# Mutating a minibinder against a DUF2442 domain

An aspartate sits on a strand of the target, flanked by isoleucines, placing a negative charge beside hydrophobic surface. The target is a DUF2442 domain-containing protein from the Terrabacteria group, and the sequence may cover just one domain. Every structure and binding outcome here is computed, not measured.

Target sequence: MEQIFPKVLQAVAGDNYTVYAYLNDGTVRCVDMKPMIAQGGVFEQLRDEAFFATRLTVLNDTVAWDLTGEHDPAQCIDIDPFTVADMPVTADPLETVV

Starting 67-residue minibinder: SLNYPLVYFLFRMEFQKEFPDSKLTPSEVFYFFLTQLYLIKPEKEYTNEELAKEIVEAYREFLKANQ

The binder meets the site mainly through its first two helices. Each mutant is made from the working design, the best so far, and replaces it only by coming out ahead. Mutated positions belong to the binder, and the residues they contact belong to the target.

## 1. Positions 3, 26, 31 and 32

The mutations are N to L at position 3, P to I at 26, Y to A at 31 and F to Y at 32. N3 hydrogen-bonds to target Q39, P26 grazes N60, Y31 hydrogen-bonds to D80 and packs against D80 and F82, and F32 has no steady partner.

The mutant comes out behind in the prediction. L3 only brushes Q39, A31 keeps only F82, and binder Y8 loses target D78. The missing hydrogen bonds may outweigh a new contact between binder S27 and target F82.

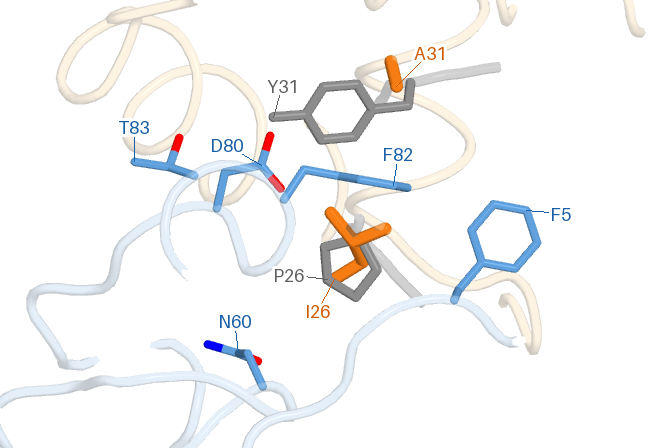
Y to A at 31 and P to I at 26 near target N60, D80 and F82, with old side chains gray, new ones orange and target residues blue. The close-ups each come from a single predicted structure, whose polar contacts are dashed; the text counts only contacts that most of the models share.

## 2. Positions 5, 8, 26 and 32

This mutant has P to A at position 5, Y to M at 8, P to A at 26 and F to L at 32. P5 rests on target M36 and F43, while Y8 hydrogen-bonds to D78 and lies along D78, I79 and D80. The other two contribute little contact.

It is far less likely to bind, by the model, which cannot place it reliably. Shrinking P5 and removing the Y8 ring plausibly erode the packing of helix 1.

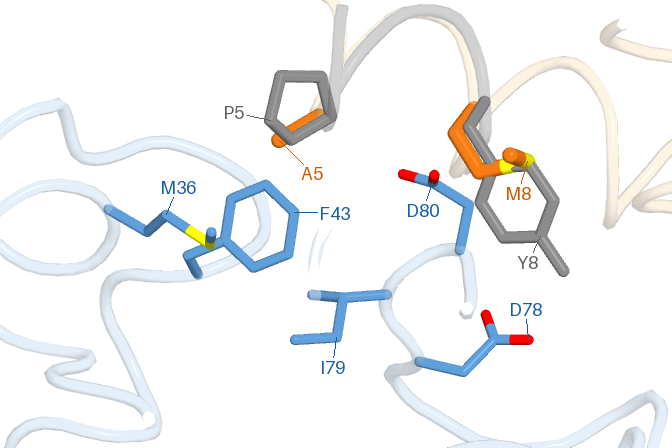
Y to M at 8 and P to A at 5, overlaid on the earlier pose near target M36, F43 and D78.

## 3. Positions 9, 16, 26 and 31

The changes are F to M at position 9, Q to L at 16, P to E at 26 and Y to F at 31. F9 packs against target V42 and I77, and Q16 hydrogen-bonds to N60 and touches A74. P26 skims N60, and Y31 meets D80 and F82.

The calculation strongly disfavors the set, and no dependable pose emerges. Leucine cannot replace the Q16 hydrogen bond, and E26 may bring charge near target D61, but neither effect is isolated.

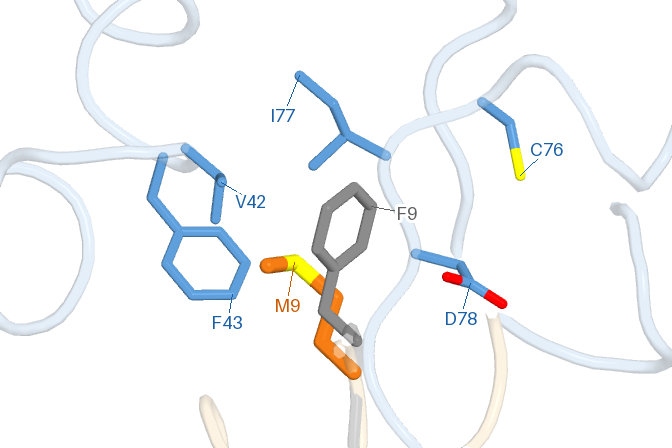
F to M at 9, overlaid on the earlier pose near target V42 and I77.

## 4. Positions 12, 16, 28 and 31

Here the mutations are R to V at position 12, Q to T at 16, E to V at 28 and Y to L at 31. R12 forms a salt bridge with target D78 and hydrogen-bonds to the backbone of P73, A74 and C76. Q16 reaches N60, E28 lies against F5, and Y31 covers D80 and F82.

The combination is computed to be very unfavorable, with no settled placement. Valine has neither arginine's charge nor its hydrogen-bond donors, a likely part of the cost.

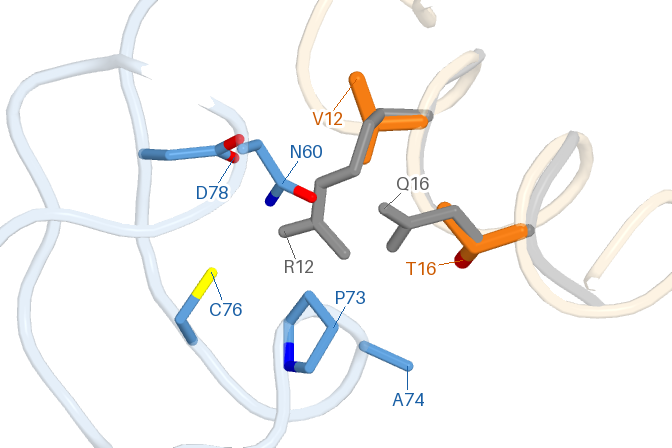
R to V at 12 and Q to T at 16, overlaid on the earlier pose near target N60, A74 and D78.

## 5. Positions 8, 9, 27 and 32

The mutant carries Y to F at position 8, F to V at 9, S to N at 27 and F to Y at 32. Y8 bonds to target D78, F9 contacts V42 and I77, S27 touches P81, and F32 has no lasting contact.

It comes out far behind in the prediction, and its docking is uncertain. Valine may be too short for the hydrophobic patch, though the other mutations could contribute.

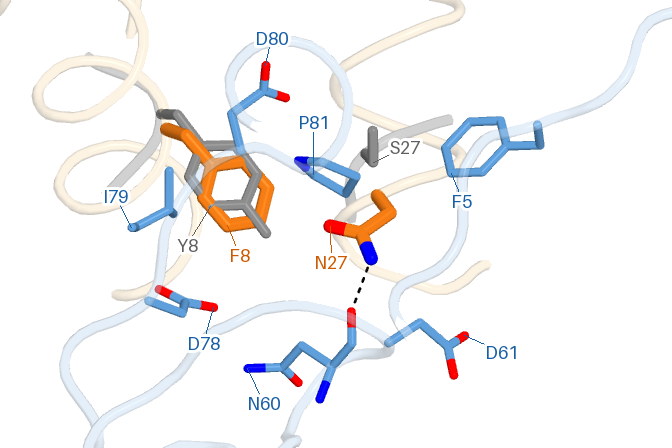
Y to F at 8 and S to N at 27 near target D78, D80 and P81.

## 6. Positions 9 and 32

F to T at position 9 is paired with F to L at 32. Only F9 has steady target partners, V42 and I77.

The pair is disfavored by the calculation. T9 keeps V42 and hydrogen-bonds to the D78 backbone but gives up I77, and binder Y8 loses its bond to D78. A small polar residue probably covers this patch poorly.

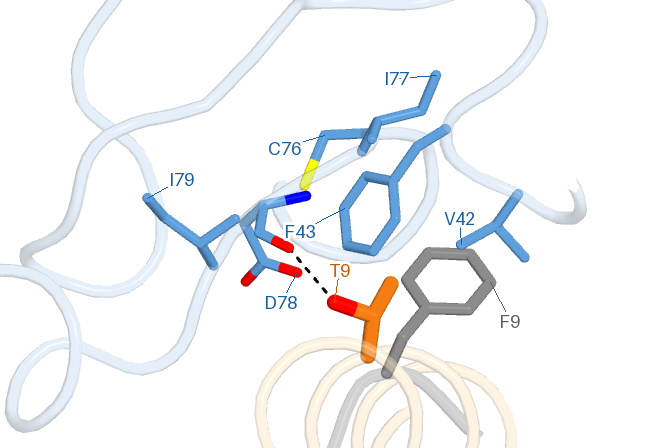
F to T at 9 near target V42, I77 and D78.

## 7. Positions 4 and 9

Y to I at position 4 joins F to Y at 9. Y4 has no steady contact, while F9 sits on target V42 and I77.

The mutant is more likely to bind, by the model, and becomes the working design. Y9 preserves the ring and its packing, and I4 just brushes D80 and T83. These contacts do not explain the gain.

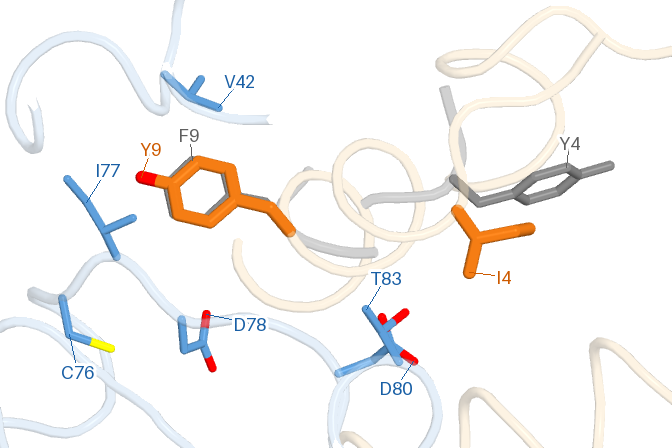
F to Y at 9 and Y to I at 4 near target V42, I77, D80 and T83.

## 8. Positions 27 and 34

The mutations are S to Q at position 27 and L to I at 34. S27 packs against target P81, and L34 has no regular partner.

The prediction puts this mutant behind. Q27 keeps P81 and bonds to the N60 backbone, and binder L6 gains target F43, while binder Y8 loses its bond to D78. The cause is unclear, and could lie in placing a beta-branched isoleucine within helix 2.

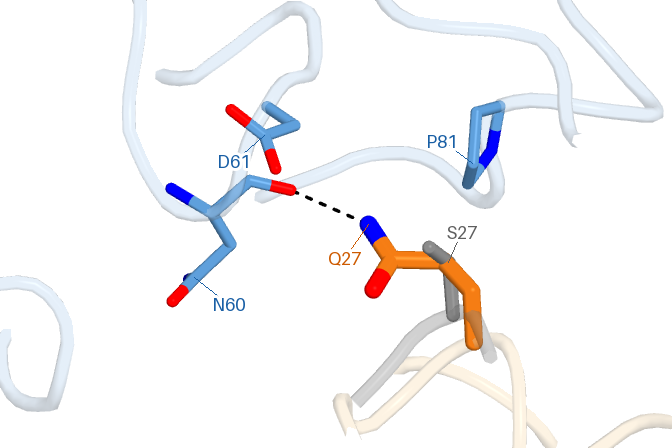
S to Q at 27 near target N60, D61 and P81.

## 9. Positions 25 and 28

This mutant combines T to Y at position 25 with E to M at 28. T25, in a loop, grazes target D61, and E28 leans on F5.

It is strongly disfavored by the calculation. Yet Y25 packs against K7 and D61, and M28 retains F5, so the contacts leave the drop unexplained. Threonine and glutamate can stabilize the start of a helix, a role that may be lost here.

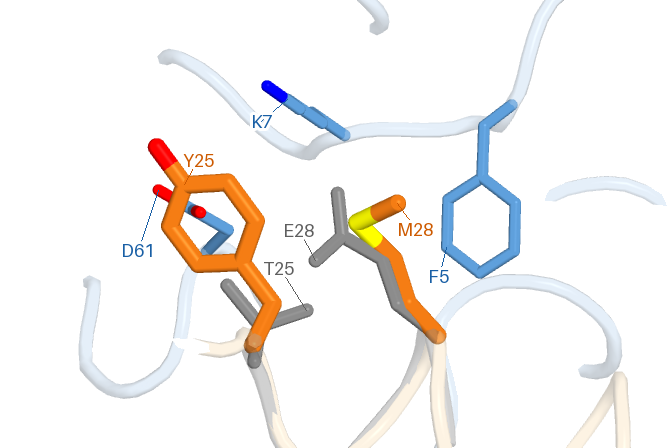
T to Y at 25 and E to M at 28 near target F5, K7 and D61.

## 10. Positions 4, 6, 9 and 30

The changes are I to Y at position 4, L to E at 6, Y to M at 9 and F to A at 30. I4 skims target D80 and T83, L6 skims V42 and F43, Y9 packs against V42 and I77, and F30 has no steady partner.

The mutant comes out ahead in the prediction and is carried forward. Y4 and binder S27 hydrogen-bond to target D80, E6 bonds to the V42 backbone, and flexible M9 spreads over V42, F43, I77 and D78. A30 lightly touches D80. Together these additions appear to outweigh the loss of the bond from binder Y8 to target D78.

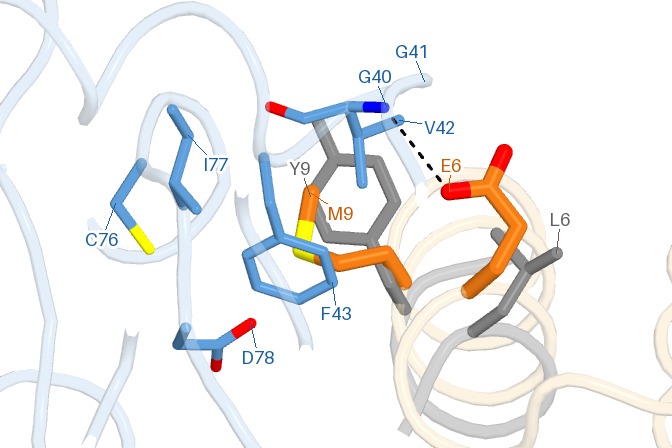
Y to M at 9 and L to E at 6 near target V42, F43, I77 and D78.

## 11. Positions 4, 6, 8 and 30

The mutations are Y to T at position 4, E to P at 6, Y to T at 8 and A to G at 30. Y4 bonds to target D80, E6 bonds to the V42 backbone, Y8 lies on I79 and D80, and A30 grazes D80.

By the model, binding is much less likely, and no reliable pose appears. Two rings are gone, and proline and glycine may also unsettle the helices.

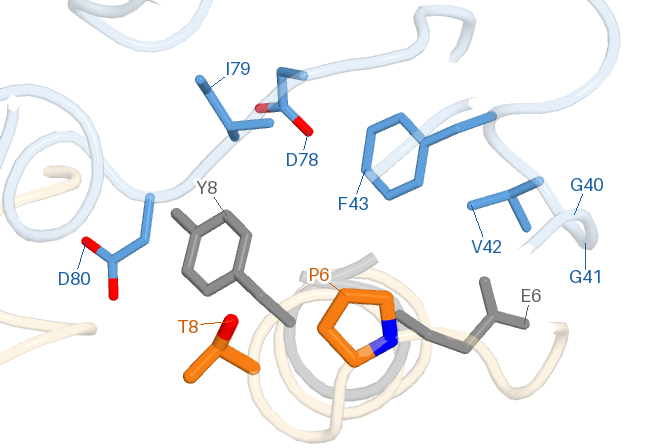
E to P at 6 and Y to T at 8, overlaid on the earlier pose near target V42, I79 and D80.

## 12. Positions 4, 8, 16 and 28

This mutant has Y to F at position 4, Y to H at 8, Q to V at 16 and E to Y at 28. Y4 and Y8 meet target D80, Y8 also covers I79, Q16 bonds to N60, and E28 touches F5.

The calculation finds it highly unfavorable and cannot dock it with confidence. F4 and V16 lack hydrogen-bonding side chains, and histidine may cover I79 less well.

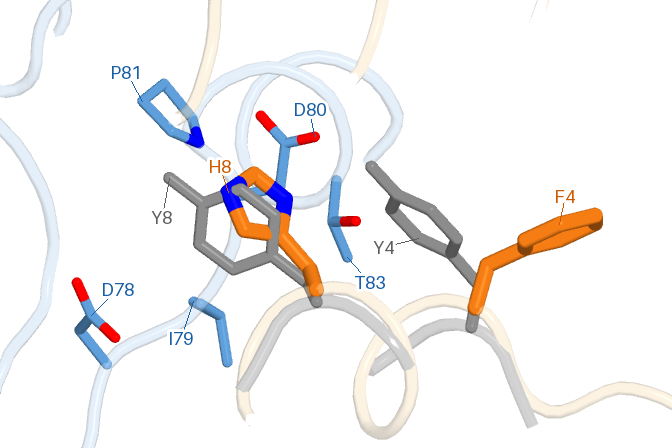
Y to H at 8 and Y to F at 4, overlaid on the earlier pose near target I79 and D80.

## 13. Positions 5, 8, 28 and 31

The set is P to V at position 5, Y to H at 8, E to P at 28 and Y to F at 31. P5 contacts target M36 and F43, Y8 contacts I79 and D80, E28 touches F5, and Y31 now packs against F5 and F82.

It falls far behind in the prediction, without a trustworthy placement. Both helices change at the interface, so the cost cannot be assigned to one mutation.

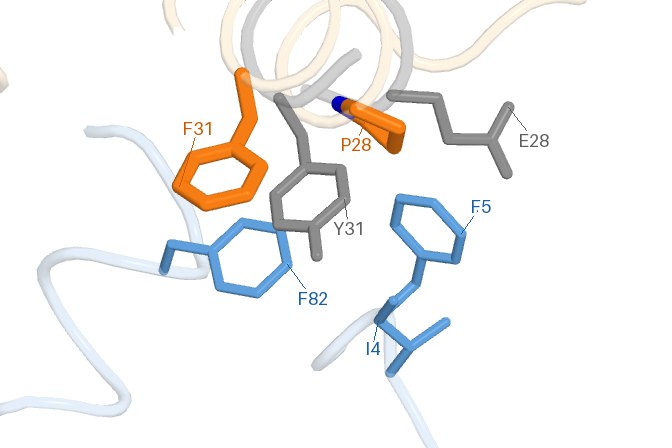
Y to F at 31 and E to P at 28, overlaid on the earlier pose near target F5 and F82.

## 14. Positions 4, 5, 12 and 31

The mutations are Y to L at position 4, P to E at 5, R to L at 12 and Y to R at 31. Y4 bonds to target D80, P5 rests on M36 and F43, R12 pairs with D78, and Y31 meets F5 and F82.

The mutant is computed to be very unfavorable, and its pose is unresolved. The chemistry looks inverted, with charges facing hydrophobic patches and leucine facing an aspartate.

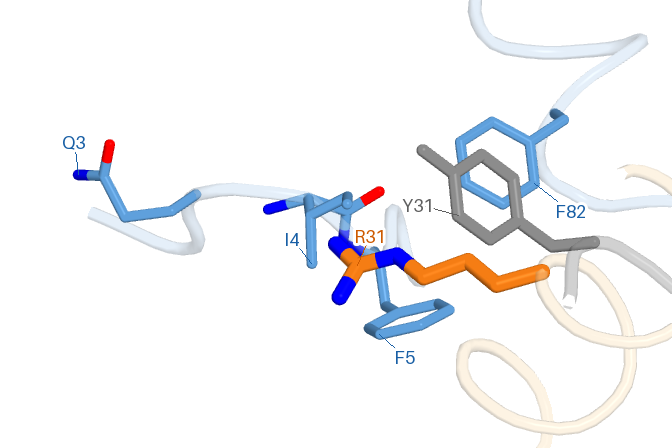
Y to R at 31, overlaid on the earlier pose near target F5 and F82.

## 15. Positions 3 and 6

N to D at position 3 accompanies E to I at 6. N3 now only grazes target Q39, while E6 bonds to the V42 backbone.

This mutant is less likely to bind, by the model. I6 packs against Q39 and F43 but loses that bond, and D3 still only grazes Q39. Elsewhere, binder Y4 gains target T83 and P26 gains N60 and D61, while M9 loses D78 and S27 loses D80 and P81. The binder seems to shift, perhaps for want of the E6 bond.

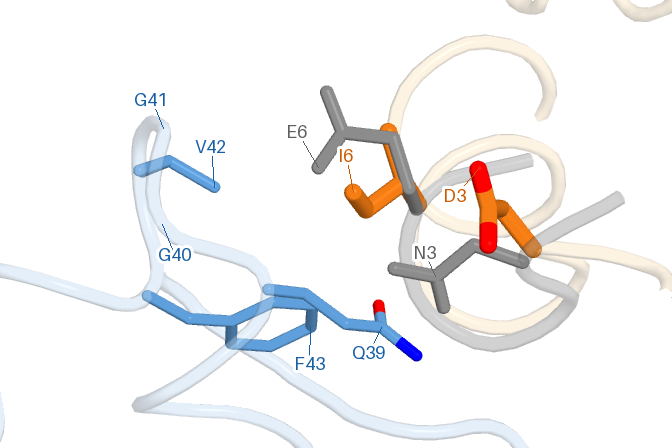
E to I at 6 and N to D at 3 near target Q39, V42 and F43.

## 16. Positions 12 and 28

R to F at position 12 comes with E to V at 28. R12 engages target D78 and the backbone of P73 and C76, and E28 touches F5.

The calculation strongly disfavors the pair and finds no firm pose. Phenylalanine supplies bulk but cannot satisfy a carboxylate or backbone carbonyls. V28 may add to the cost.

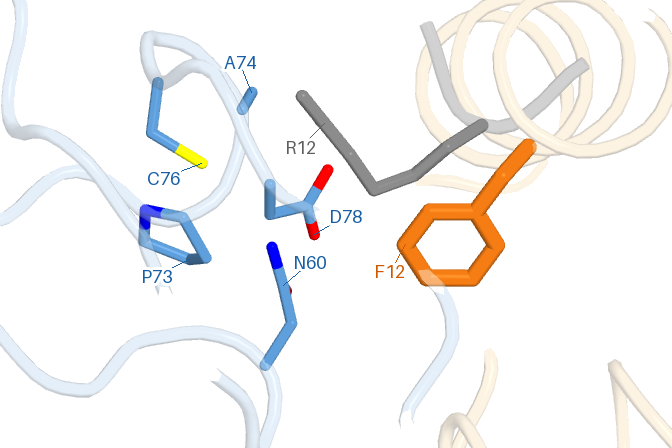
R to F at 12, overlaid on the earlier pose near target P73, C76 and D78.

## 17. Positions 6 and 12

The mutations are E to H at position 6 and R to V at 12. E6 bonds to the target's V42 backbone, and R12 holds D78 and the nearby backbone.

The mutant lands far behind in the prediction, with its placement in doubt. Every mutant lacking R12 has fared this way, which suggests an anchoring role, although it has never changed alone.

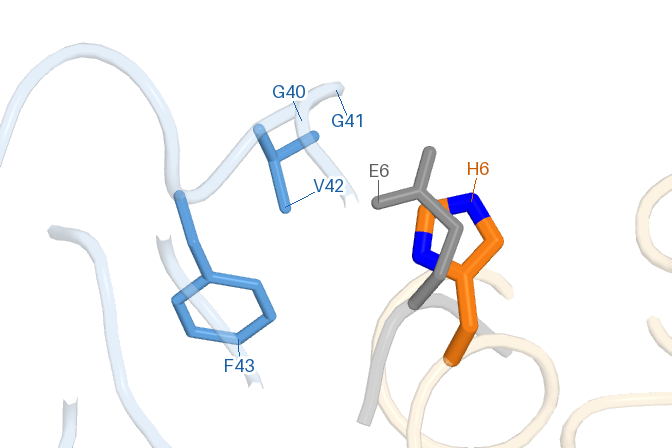
E to H at 6, overlaid on the earlier pose near target G41, V42 and F43.

## 18. Positions 4, 16, 27 and 31

The changes are Y to F at position 4, Q to L at 16, S to A at 27 and Y to G at 31. Y4 and S27 hydrogen-bond to target D80, Q16 bonds to N60, and Y31 packs against F5 and F82.

The model makes it far less likely to bind and offers no reliable complex. Stripping polar groups while removing the ring at 31 probably leaves too little support.

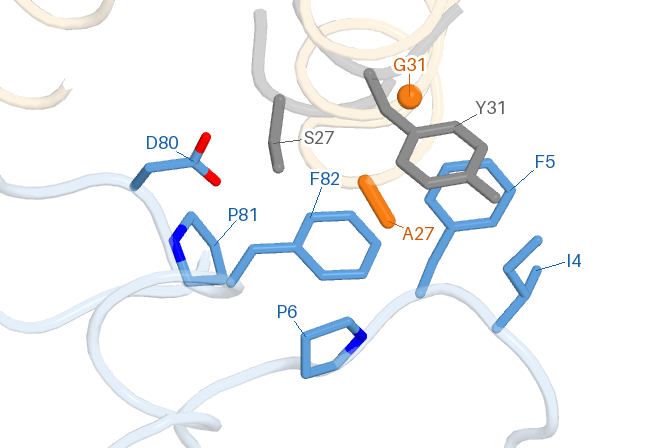
S to A at 27 and Y to G at 31, overlaid on the earlier pose near target F5, D80 and F82.

## 19. Positions 9, 27, 31 and 63

The mutations are M to Y at position 9, S to Q at 27, Y to F at 31 and L to V at 63. M9 spans target V42, F43, I77 and D78, S27 meets D80 and P81, and Y31 contacts F5 and F82. L63, in helix 3, has no steady partner.

The mutant is favored by the calculation and becomes the working design. Y9 covers V42 and I77, and F31 keeps F5 and F82 without a hydroxyl. Q27 packs against F5 and D61 and bonds to the P6 backbone. Binder R12 and Q16 gain bonds to the target's A74 backbone and E6 gains G41, though Y4 loses D80. The backbone bonds may explain the gain. Q27 and F31 also appear in disfavored mutants, so context seems to matter.

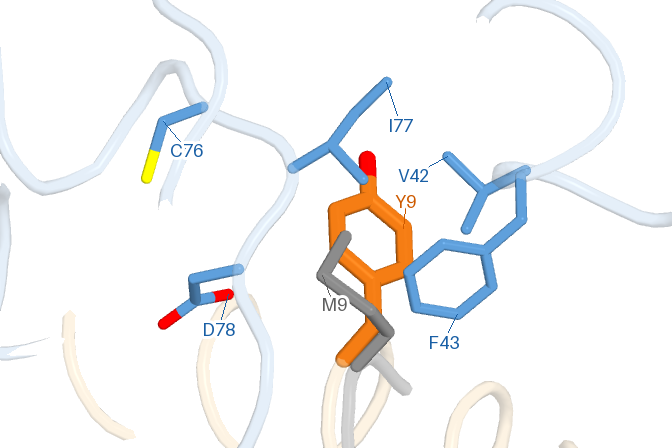
M to Y at 9 near target V42, F43, I77 and D78.

## What the target wants

Mutant 19 is the best design overall, far ahead of the start in the prediction and with a confidently modelled interface. It carries L to E at position 6, F to Y at 9, S to Q at 27, F to A at 30, Y to F at 31 and L to V at 63.

Final sequence: SLNYPEVYYLFRMEFQKEFPDSKLTPQEVAFFFLTQLYLIKPEKEYTNEELAKEIVEAYREFVKANQ

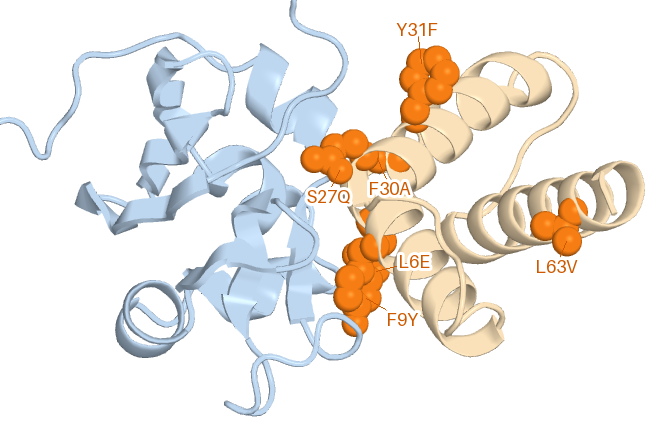
The final complex, with the target pale blue, the binder pale orange and side chains that differ from the start as orange spheres.

On helix 1, the predictions favor arginine at 12 for target D78 and the neighboring backbone, with polar Q16 toward N60 and E6 toward the V42 backbone. Packing comes from P5 on M36 and F43, Y8 on I79 and D80, and a ring or methionine at 9 over V42 and I77. The bond from Y8 to D78 appears dispensable.

On helix 2, they favor an aromatic residue at 31 against target F5 and F82, and keeping E28 beside F5. Small A30 fits against P81 and F82, and polar Q27 reaches the P6 backbone.

The predictions argue against hydrophobic replacements at 12 or 16, small side chains at 9 or 31, and replacing P5, Y8 or E28. No mutation is tested alone, so these preferences are inferred from combinations.